The target is a phosphopantetheine attachment site from Flavobacteriaceae, possibly a single domain of a larger protein.

Target sequence: MKSEELSVKSHKLWSDVLSNEKINREEDFFDQGGTSLSLIELISKTKEHFSVSLKASDFEEGLSLEIYEGLILKSMNKEPQKVV

Starting nanobody, numbered sequentially along the chain: QVQLQESGGGLVQAGGSLRLSCAASGTDLSLNVVGWYRQAPGKERELVAGISSEGRTKYADSVKSRFTISRDNAKNTVYLQMNSLKPEDTAVYYCAAFDFRGGFYEYWGQGTQVTVSS

A model of the two together, with the target as the first chain:
């Protein structure tokens, strides 16, 4: 999947999950109306639409749309991740 | 030790009903987000219904108005009432509990088979 296609799909997915057309790319999911229920919905739809299994630990450092797209892209490219 | 145990699955004819139960030990489901998921052969596991600790619910479009998730805090159990069942609902159903209060923990049951015959 190309990064432009990822941005369109991820924006729509976040808009649907948060029920909000105005997604700030740098603001945290929970600061934009996210809840624990919408988070499990996001994780489930991510697996459905991108075949990527995000873990709850992936969100410990924050979860903006920009960070989310980075996690998806790295998982699709199978790049190694280093623990900080 | 957290354990989730699903029950209530089985064989049912189209148009029928089943009620699934997810009983927990080692965690308090009233403090968790609980989701029912299903996985049909050859398909990805999908979220069917979720209930928050505050009692808010969400449903997949494919099951909206037919399925109802509910919680009985006294029994530490979450239910999925499945009405007007269709062959397309045939799957293994899993419950999962998510504790986001002090970290990001998730717990899964082993699943219960639901088979809807036409």
């Amino acid at each position: 999947m190309k990064s432009e296609e990822l941005s369109v799909k991820s924006h729509k997915l976040w808009s649907d999950v948060l029920s909000n057309e105005k997604i700030n790319r740098e603001e945290d999911f929970f600061d934009q109306g996210g809840t624990s229920l919408s988070l499990i919905e996001l994780i489930s739809k991510t697996k459905e639409h991108f075949s990527v299994s995000l873990k709850a630990s992936d969100f410990e450092e924050g979860l903006s749309l920009e960070i989310y797209e980075g996690l998806i892209l790295k998982s699709m490219n199978k790049e190694p991740q280093k623990v900080v | 030790q957290v354990q989730l145990q699903e029950s209530g699955g089985g064989l049912v004819q189209a148009g029928g009903s089943l009620r699934l139960s997810c009983a927990a030990s080692g965690t308090d489901l009233s403090l968790n987000v609980v989701g029912w998921y299903r996985q049909a052969p050859g398909k990805e596991r999908e979220l069917v219904a979720g209930i928050s600790s505050e009692g808010r619910t969400k449903y997949a479009d494919s099951v909206k108005s037919r399925f109802t998730i509910s919680r009985d805090n006294a029994k530490n159990t979450v239910y999925l009432q499945m009405n007007s069942l269709k062959p397309e609902d045939t799957a293994v159903y899993y419950c999962a509990a998510f504790d986001f209060r002090g970290g990001f923990y998730e717990y899964w049951g082993q699943g219960t088979q639901v088979t809807v015959s036409s």

All structures and binding outcomes here are computed predictions, and none comes from a laboratory measurement.

The first variant is p.Val33Pro, in CDR1, where the starting valine packs against the target's Ser36, Leu37 and Ile40. Predicted binding is weaker than for the starting design, which remains the incumbent. No reliable bound pose emerges. Proline restricts the backbone and lacks an amide hydrogen, so it may distort the segment that presents this side chain.

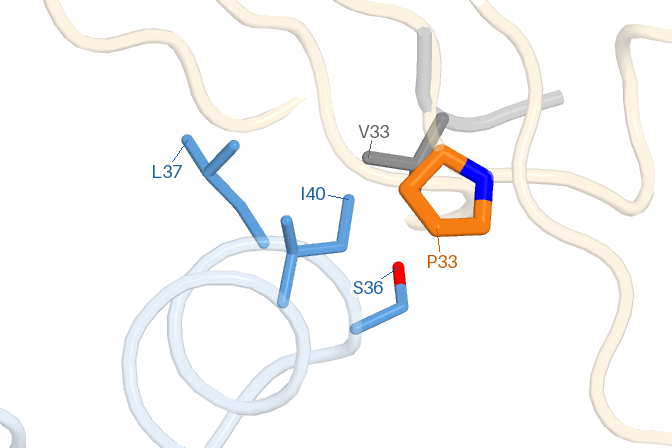
Close-up of p.Val33Pro with target Ser36, Leu37 and Ile40, showing the old side chain in gray, the new one in orange and the target's residues in blue. Throughout, dashed lines are the polar contacts of just the one model drawn; the discussion ignores those that don't recur across predictions.

p.Val33Ile changes the same valine, again at its contact with target Ser36, Leu37 and Ile40. This variant is also expected to be a weaker binder, and its placement on the target is uncertain. Isoleucine keeps valine's branching and hydrophobicity and adds just one carbon, so the site seems particular about shape and size.

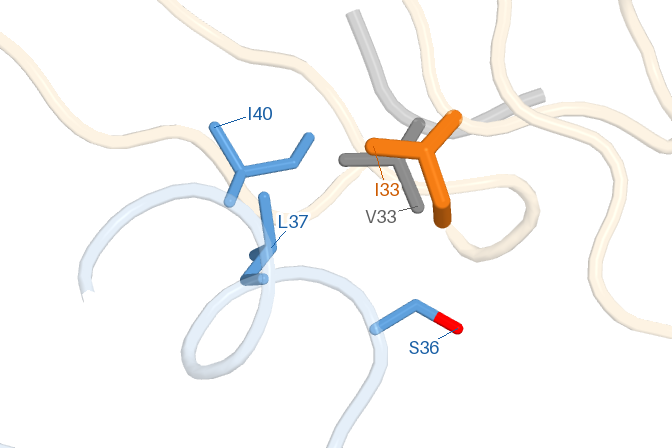
Close-up of p.Val33Ile with target Ser36, Leu37 and Ile40.

p.Arg101Glu reverses the charge of a CDR3 residue that has no consistent contact with the target. Predicted binding is stronger, and the variant becomes the incumbent. Glu101 finds no steady partner either, but the binder's Phe100 now reaches target Ile43 and Phe59, and its Glu106 hydrogen-bonds to the backbone of target Ala56. The effect is probably indirect, through the way CDR3 settles on the surface.

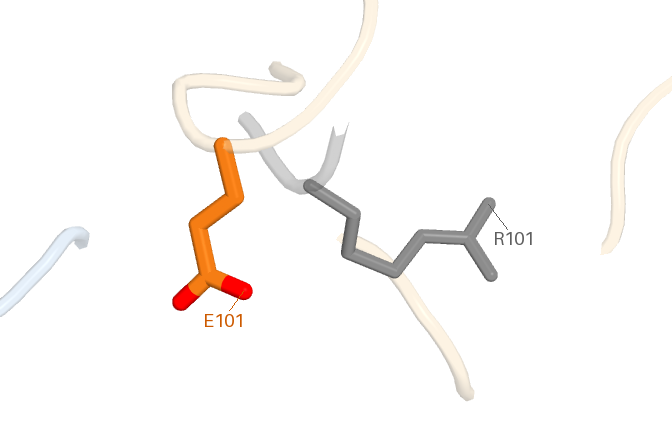
Close-up of p.Arg101Glu, with the old binder laid onto the new pose and no target residue near enough to draw.

p.Asp99Tyr+p.Gly103Ala alters two CDR3 residues at the edge of the interface: Asp99 grazes target Ala56, and Gly103 grazes target Glu60. The pair is expected to be a much weaker binder than the incumbent and yields no dependable pose. Aspartate and glycine often support tight turns, so the loop may lose its shape, though the two mutations cannot be judged separately.

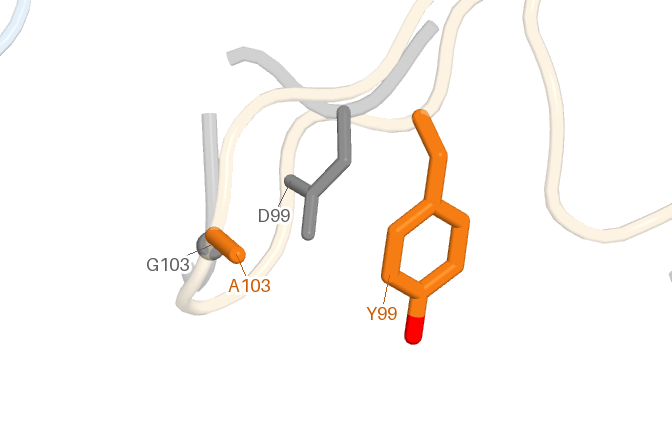
Close-up of p.Asp99Tyr+p.Gly103Ala, with no target residue within drawing range.

p.Phe98Trp enlarges a CDR3 aromatic residue that rests on target Ile40. Predicted binding is stronger, so this mutation joins p.Arg101Glu in the incumbent. Trp98 keeps Ile40 and extends to target Ile43 and Ala56, while the binder's framework Glu44 gains a contact with target Lys47. The broader indole ring likely covers hydrophobic surface that the phenyl ring leaves open.

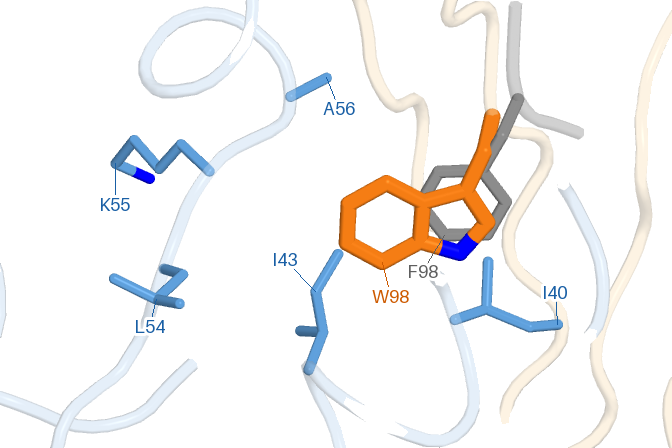
Close-up of p.Phe98Trp with target Ile40, Ile43, Leu54, Lys55 and Ala56.

In CDR2, p.Lys58Asn replaces a lysine that lies against target Leu37 and forms a salt bridge with target Glu41. The variant is expected to be a much weaker binder. Asn58 still touches Leu37, but the salt bridge is gone. The binder's Val33 also loses target Leu37 and its Phe100 loses target Phe59, although its Phe104 picks up target Ala56. A short, neutral amide cannot supply lysine's reach or charge, which probably help anchor this side of the interface.

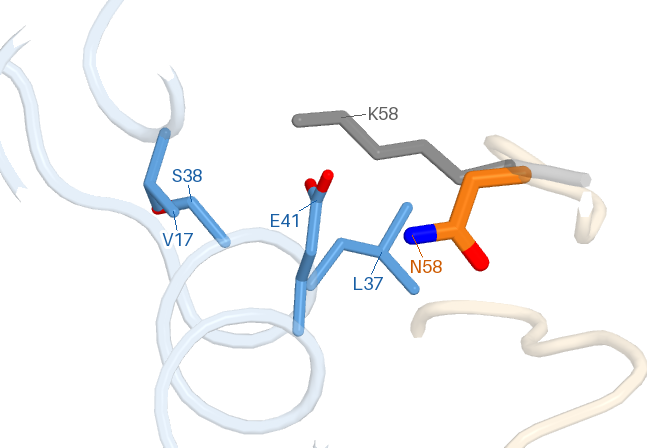
Close-up of p.Lys58Asn with target Val17, Leu37, Ser38 and Glu41.

p.Tyr105Trp puts a larger ring at a CDR3 position that only brushes target Ala56. Predicted binding is much weaker, and the incumbent stays. Trp105 holds no steady contact, and the binder's Phe100 comes away from target Ile43, Ala56 and Phe59, while its Phe104 gains Ala56. In this sequence background, the tryptophan appears to shift the loop at the expense of Phe100.

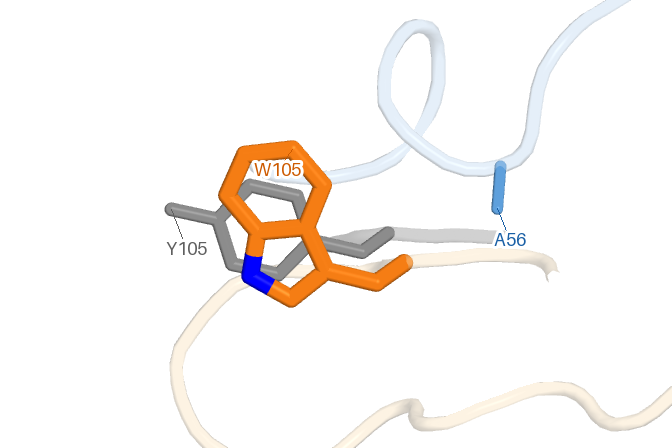
Close-up of p.Tyr105Trp with target Ala56.

p.Arg56Lys+p.Glu106Leu changes two loops. In CDR2, Arg56 lightly touches target Thr35 and Leu37; in CDR3, Glu106 packs against target Lys55 and hydrogen-bonds to the backbone of target Ala56. The result is much weaker predicted binding, with no trustworthy pose. A leucine side chain can neither accept a hydrogen bond nor complement a nearby lysine's charge, which offers one explanation, but a contribution from p.Arg56Lys cannot be excluded.

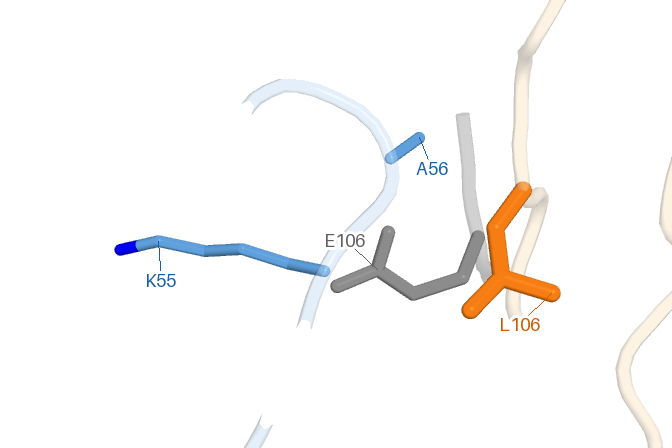
Close-up of p.Glu106Leu with target Lys55 and Ala56.

p.Phe100Arg replaces the CDR3 ring that sits among target Ser36, Leu39, Ile40, Ile43, Ala56 and Phe59. The variant is expected to bind much more weakly, and it cannot be placed on the target with confidence. This pocket is largely nonpolar, so arginine would presumably give up the ring's close packing and bury a charge without a partner.

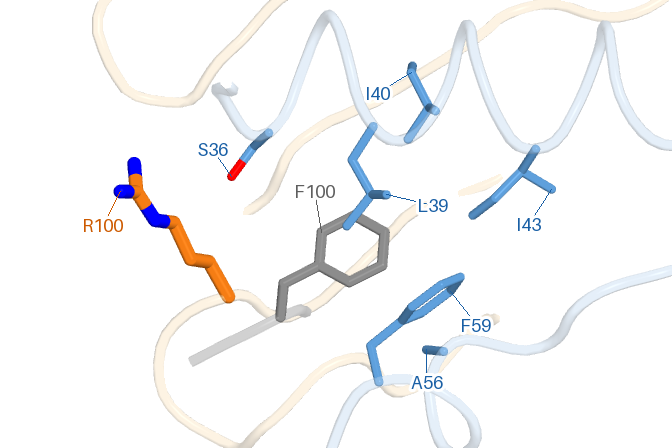
Close-up of p.Phe100Arg, laid onto the earlier design's pose, with target Ser36, Leu39, Ile40, Ile43, Ala56 and Phe59.

p.Arg56Ala trims the CDR2 arginine that skims target Thr35 and Leu37. Predicted binding is weaker. The binder's Ala56 keeps a marginal contact with Leu37 and no longer reaches Thr35. So small a change in contacts hardly explains the outcome; the arginine's length or charge may contribute in a less direct way.

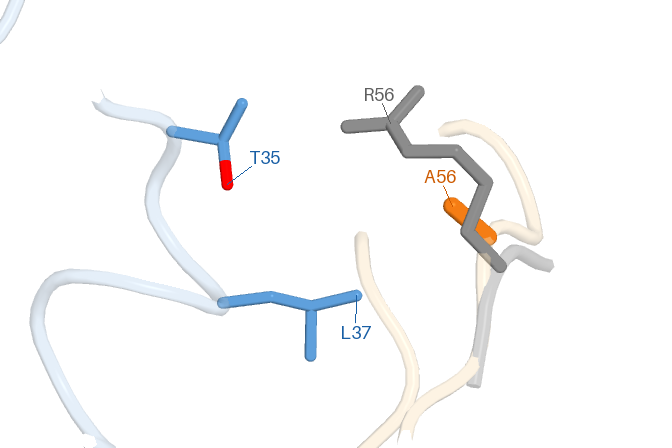
Close-up of p.Arg56Ala with target Thr35 and Leu37.

p.Phe100Leu puts an aliphatic side chain in place of the ring held by target Ser36, Leu39, Ile40, Ile43, Ala56 and Phe59. It is expected to be a much weaker binder, and no convincing pose is found. Taken with the arginine variant, this suggests that hydrophobicity alone is insufficient and that the pocket needs the size and flat shape of the ring.

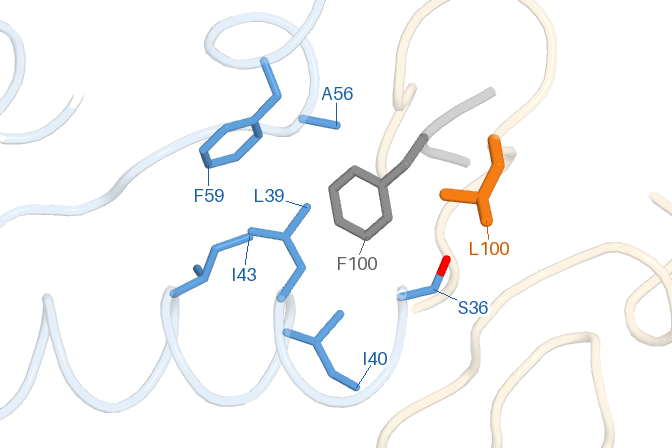
Close-up of p.Phe100Leu, laid onto the earlier design's pose, with target Ser36, Leu39, Ile40, Ile43, Ala56 and Phe59.

p.Asn32Val+p.Tyr105Trp combines a change at Asn32, a CDR1 residue with no stable target contact, with the earlier substitution of Tyr105, which brushes target Ala56. Predicted binding is stronger, and the incumbent now carries both mutations along with p.Phe98Trp and p.Arg101Glu. Val32 stays clear of the target, and Trp105 only grazes Ala56. Elsewhere, the binder's Lys58 adds packing against target Glu41, and its Phe104 against target Ala56.

Because p.Tyr105Trp alone gives much weaker predicted binding on the same background, Val32 makes the difference between the two variants. It may help the loops accommodate the tryptophan, but the contacts do not show how, and p.Asn32Val is not tried on its own.

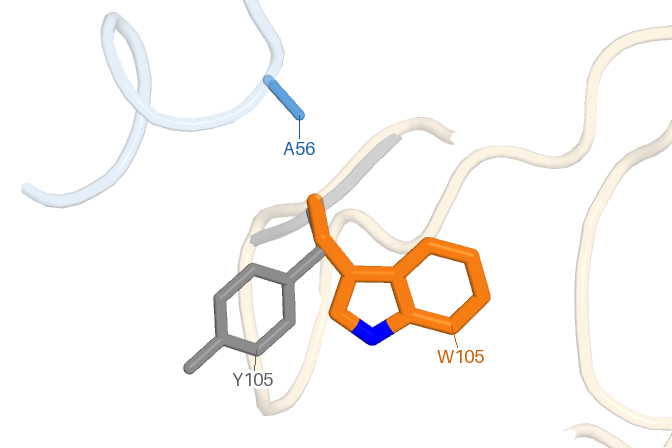
Close-up of p.Tyr105Trp, from the p.Asn32Val+p.Tyr105Trp variant, with target Ala56.

p.Phe104Leu removes a CDR3 ring that now lies across target Ala56, Phe59 and Glu60. Against the new incumbent, predicted binding is much weaker. Leu104 retains only Ala56, and the neighboring aromatics suffer too: the binder's Trp98 loses target Ala56 and its Phe100 loses target Phe59. The rings seem to work as a cluster, with Phe104 helping to seat the others.

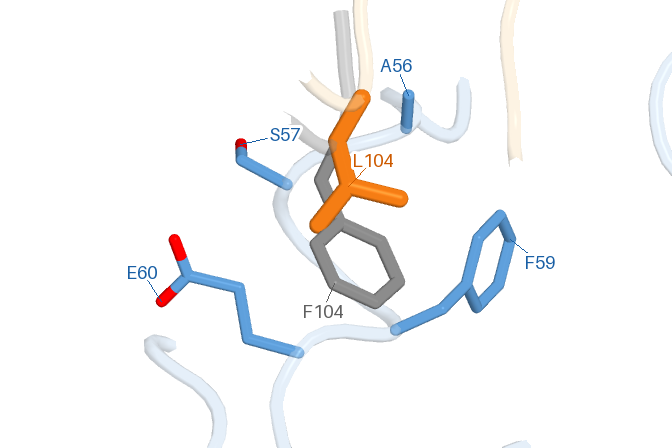
Close-up of p.Phe104Leu with target Ala56, Ser57, Phe59 and Glu60.

p.Gly50Phe+p.Phe104Ile adds a ring at CDR2 Gly50, which sits just within reach of target Leu37 and Ile40, and takes away the CDR3 ring that covers target Ala56, Phe59 and Glu60. This is expected to be a much weaker binder, with no well-defined pose. Crowding at position 50 and lost aromatic packing at position 104 are both plausible causes, and this variant does not distinguish them.

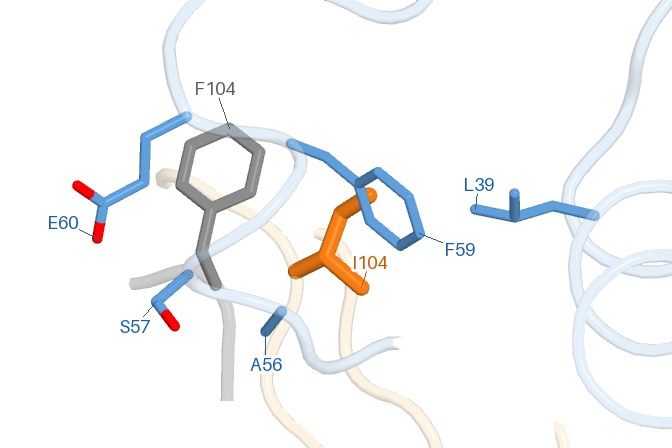
Close-up of p.Phe104Ile with target Leu39, Ala56, Ser57, Phe59 and Glu60.

p.Ile51Val shortens a CDR2 residue that makes only glancing contact with target Leu37. Predicted binding is essentially unchanged, and the incumbent keeps its isoleucine. Val51 touches Leu37 just as lightly. The carbon that is removed probably contributes little to the interface.

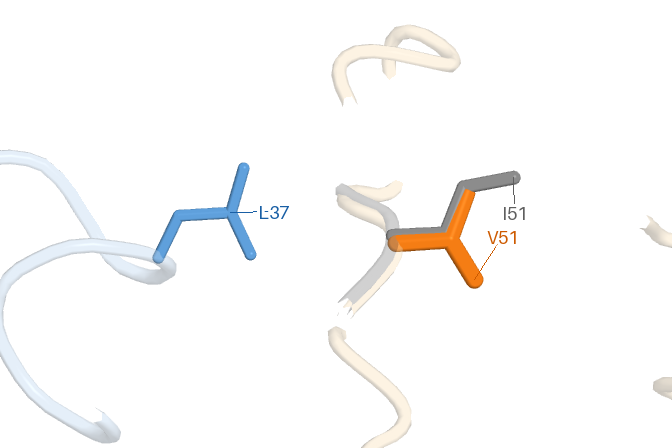
Close-up of p.Ile51Val with target Leu37.

p.Gly50Val is a single mutation of the CDR2 glycine that lies close to target Leu37 and Ile40. Predicted binding is much weaker, and the complex has no reliable pose. Glycine's minimal contact may mean that the target approaches too closely to leave room for a bulky side chain. That reading also fits the earlier variant containing Phe50.

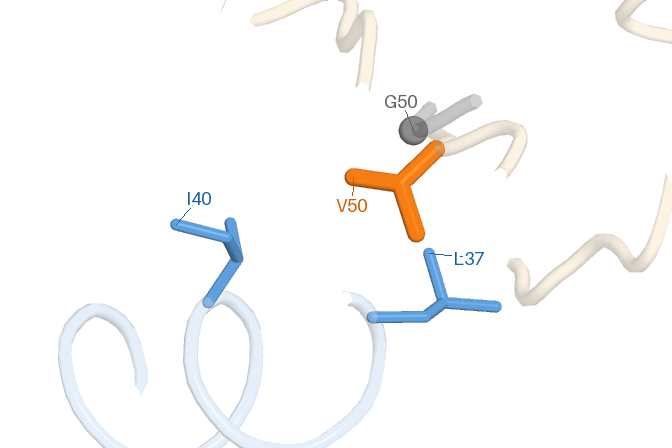
Close-up of p.Gly50Val with target Leu37 and Ile40.

p.Phe104His substitutes a smaller, polar ring for the phenylalanine on target Ala56, Phe59 and Glu60. The variant is expected to be a weaker binder. His104 makes no lasting contact, and the interface rearranges. The binder's Trp105 moves onto target Ile43 and Lys55, and its Lys58 hydrogen-bonds to the backbone of target Val17 while losing its packing on target Glu41. The binder's Glu44 parts from target Lys47, and its Trp98 from target Ala56. The new contacts may explain why the predicted loss is smaller than with leucine, but position 104 appears to need a ring that is both large and nonpolar.

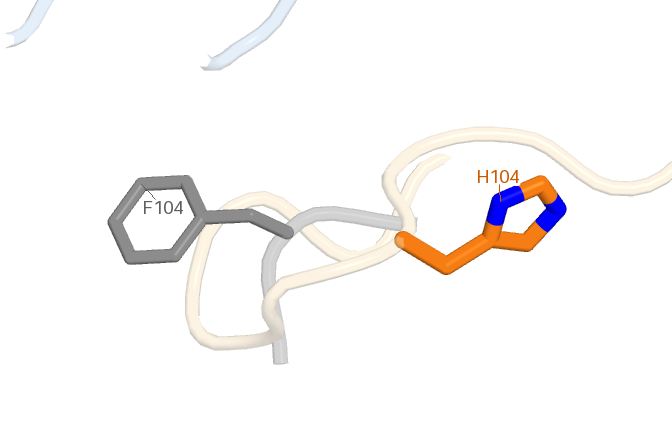
Close-up of p.Phe104His, with the old binder laid onto the new pose and no target residue close enough to show.

p.Ser52Tyr replaces a small CDR2 residue that packs against target Leu37. Predicted binding is much weaker, and no credible pose is obtained. Serine already reaches the target, so the far larger tyrosine probably collides with the surface around Leu37.

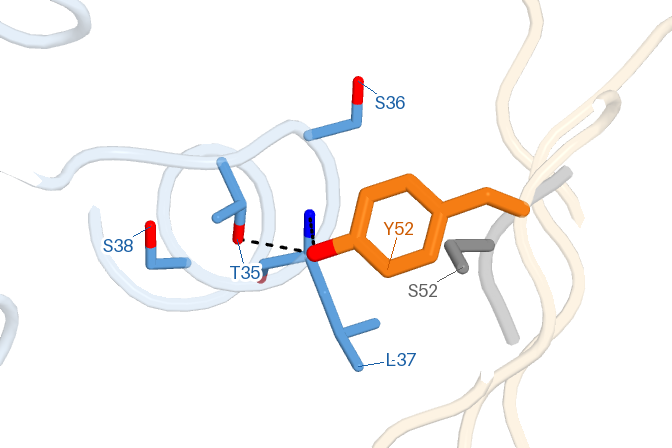
Close-up of p.Ser52Tyr with target Thr35, Ser36, Leu37 and Ser38.

p.Asp99Ser+p.Phe100Asn changes adjacent CDR3 residues: Asp99, which skims target Ala56, and Phe100, which fills the pocket of target Ser36, Leu39, Ile40, Ile43, Ala56 and Phe59. The pair is expected to bind much more weakly and has no dependable position on the target. Losing the ring could be enough, judging by the single mutations at position 100, but the share due to p.Asp99Ser is unknown.

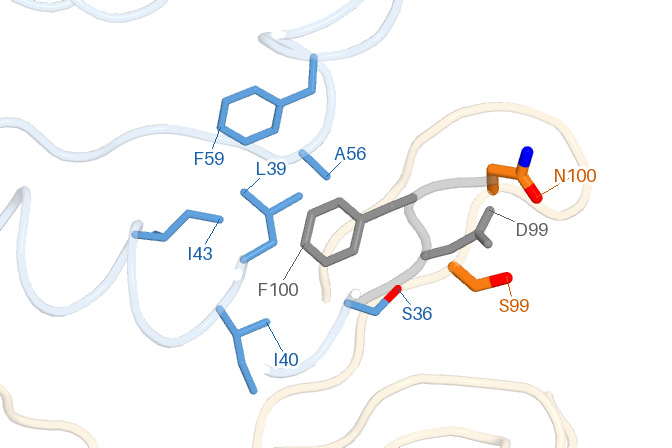
Close-up of p.Asp99Ser+p.Phe100Asn, laid onto the earlier design's pose, with target Ser36, Leu39, Ile40, Ile43, Ala56 and Phe59.

The best design overall is the remaining incumbent, p.Asn32Val+p.Phe98Trp+p.Arg101Glu+p.Tyr105Trp. Its predicted binding is much stronger than that of the starting nanobody, and its interface is modelled with confidence.

Final sequence: QVQLQESGGGLVQAGGSLRLSCAASGTDLSLVVVGWYRQAPGKERELVAGISSEGRTKYADSVKSRFTISRDNAKNTVYLQMNSLKPEDTAVYYCAAWDFEGGFWEYWGQGTQVTVSS

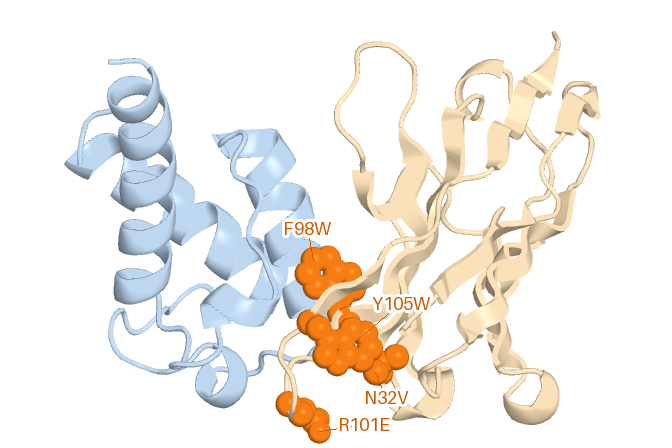
The whole final complex, with the target in pale blue, the binder in pale orange and the side chains that differ from the start as orange spheres.

The predictions favor a binder that covers the target's hydrophobic patch with a cluster of CDR3 aromatics. Phe100 occupies the pocket lined by target Leu39, Ile40, Ile43 and Phe59, with Ser36 and Ala56 alongside. Trp98 spans target Ile40, Ile43 and Ala56, and Phe104 lies over target Ala56, Phe59 and Glu60. Large, mostly nonpolar rings suit these positions, and every smaller or more polar replacement tried at 100 or 104 weakens predicted binding.

Around that core, the favored design has a long, positive side chain at binder position 58 to pair with target Glu41, and a glutamate at 106 against target Lys55 and the Ala56 backbone, though the latter is never mutated alone. The framework also takes part, without being varied: binder Leu47 packs on target Ile40 and Glu41 and has a backbone hydrogen bond with target Ser44, and binder Glu44 rests against target Lys47. Facing target Leu37, the predictions prefer the compact binder residues Val33, Gly50 and Ser52, with arginine ahead of alanine at 56 and either isoleucine or valine at 51. Away from direct contact, they favor glutamate over arginine at 101, and Trp105 only in the company of Val32.

The changes they disfavor are added bulk at binder positions 33, 50 and 52, proline at 33, loss of the salt bridge at 58, and loss of the phenyl ring at 100 or 104.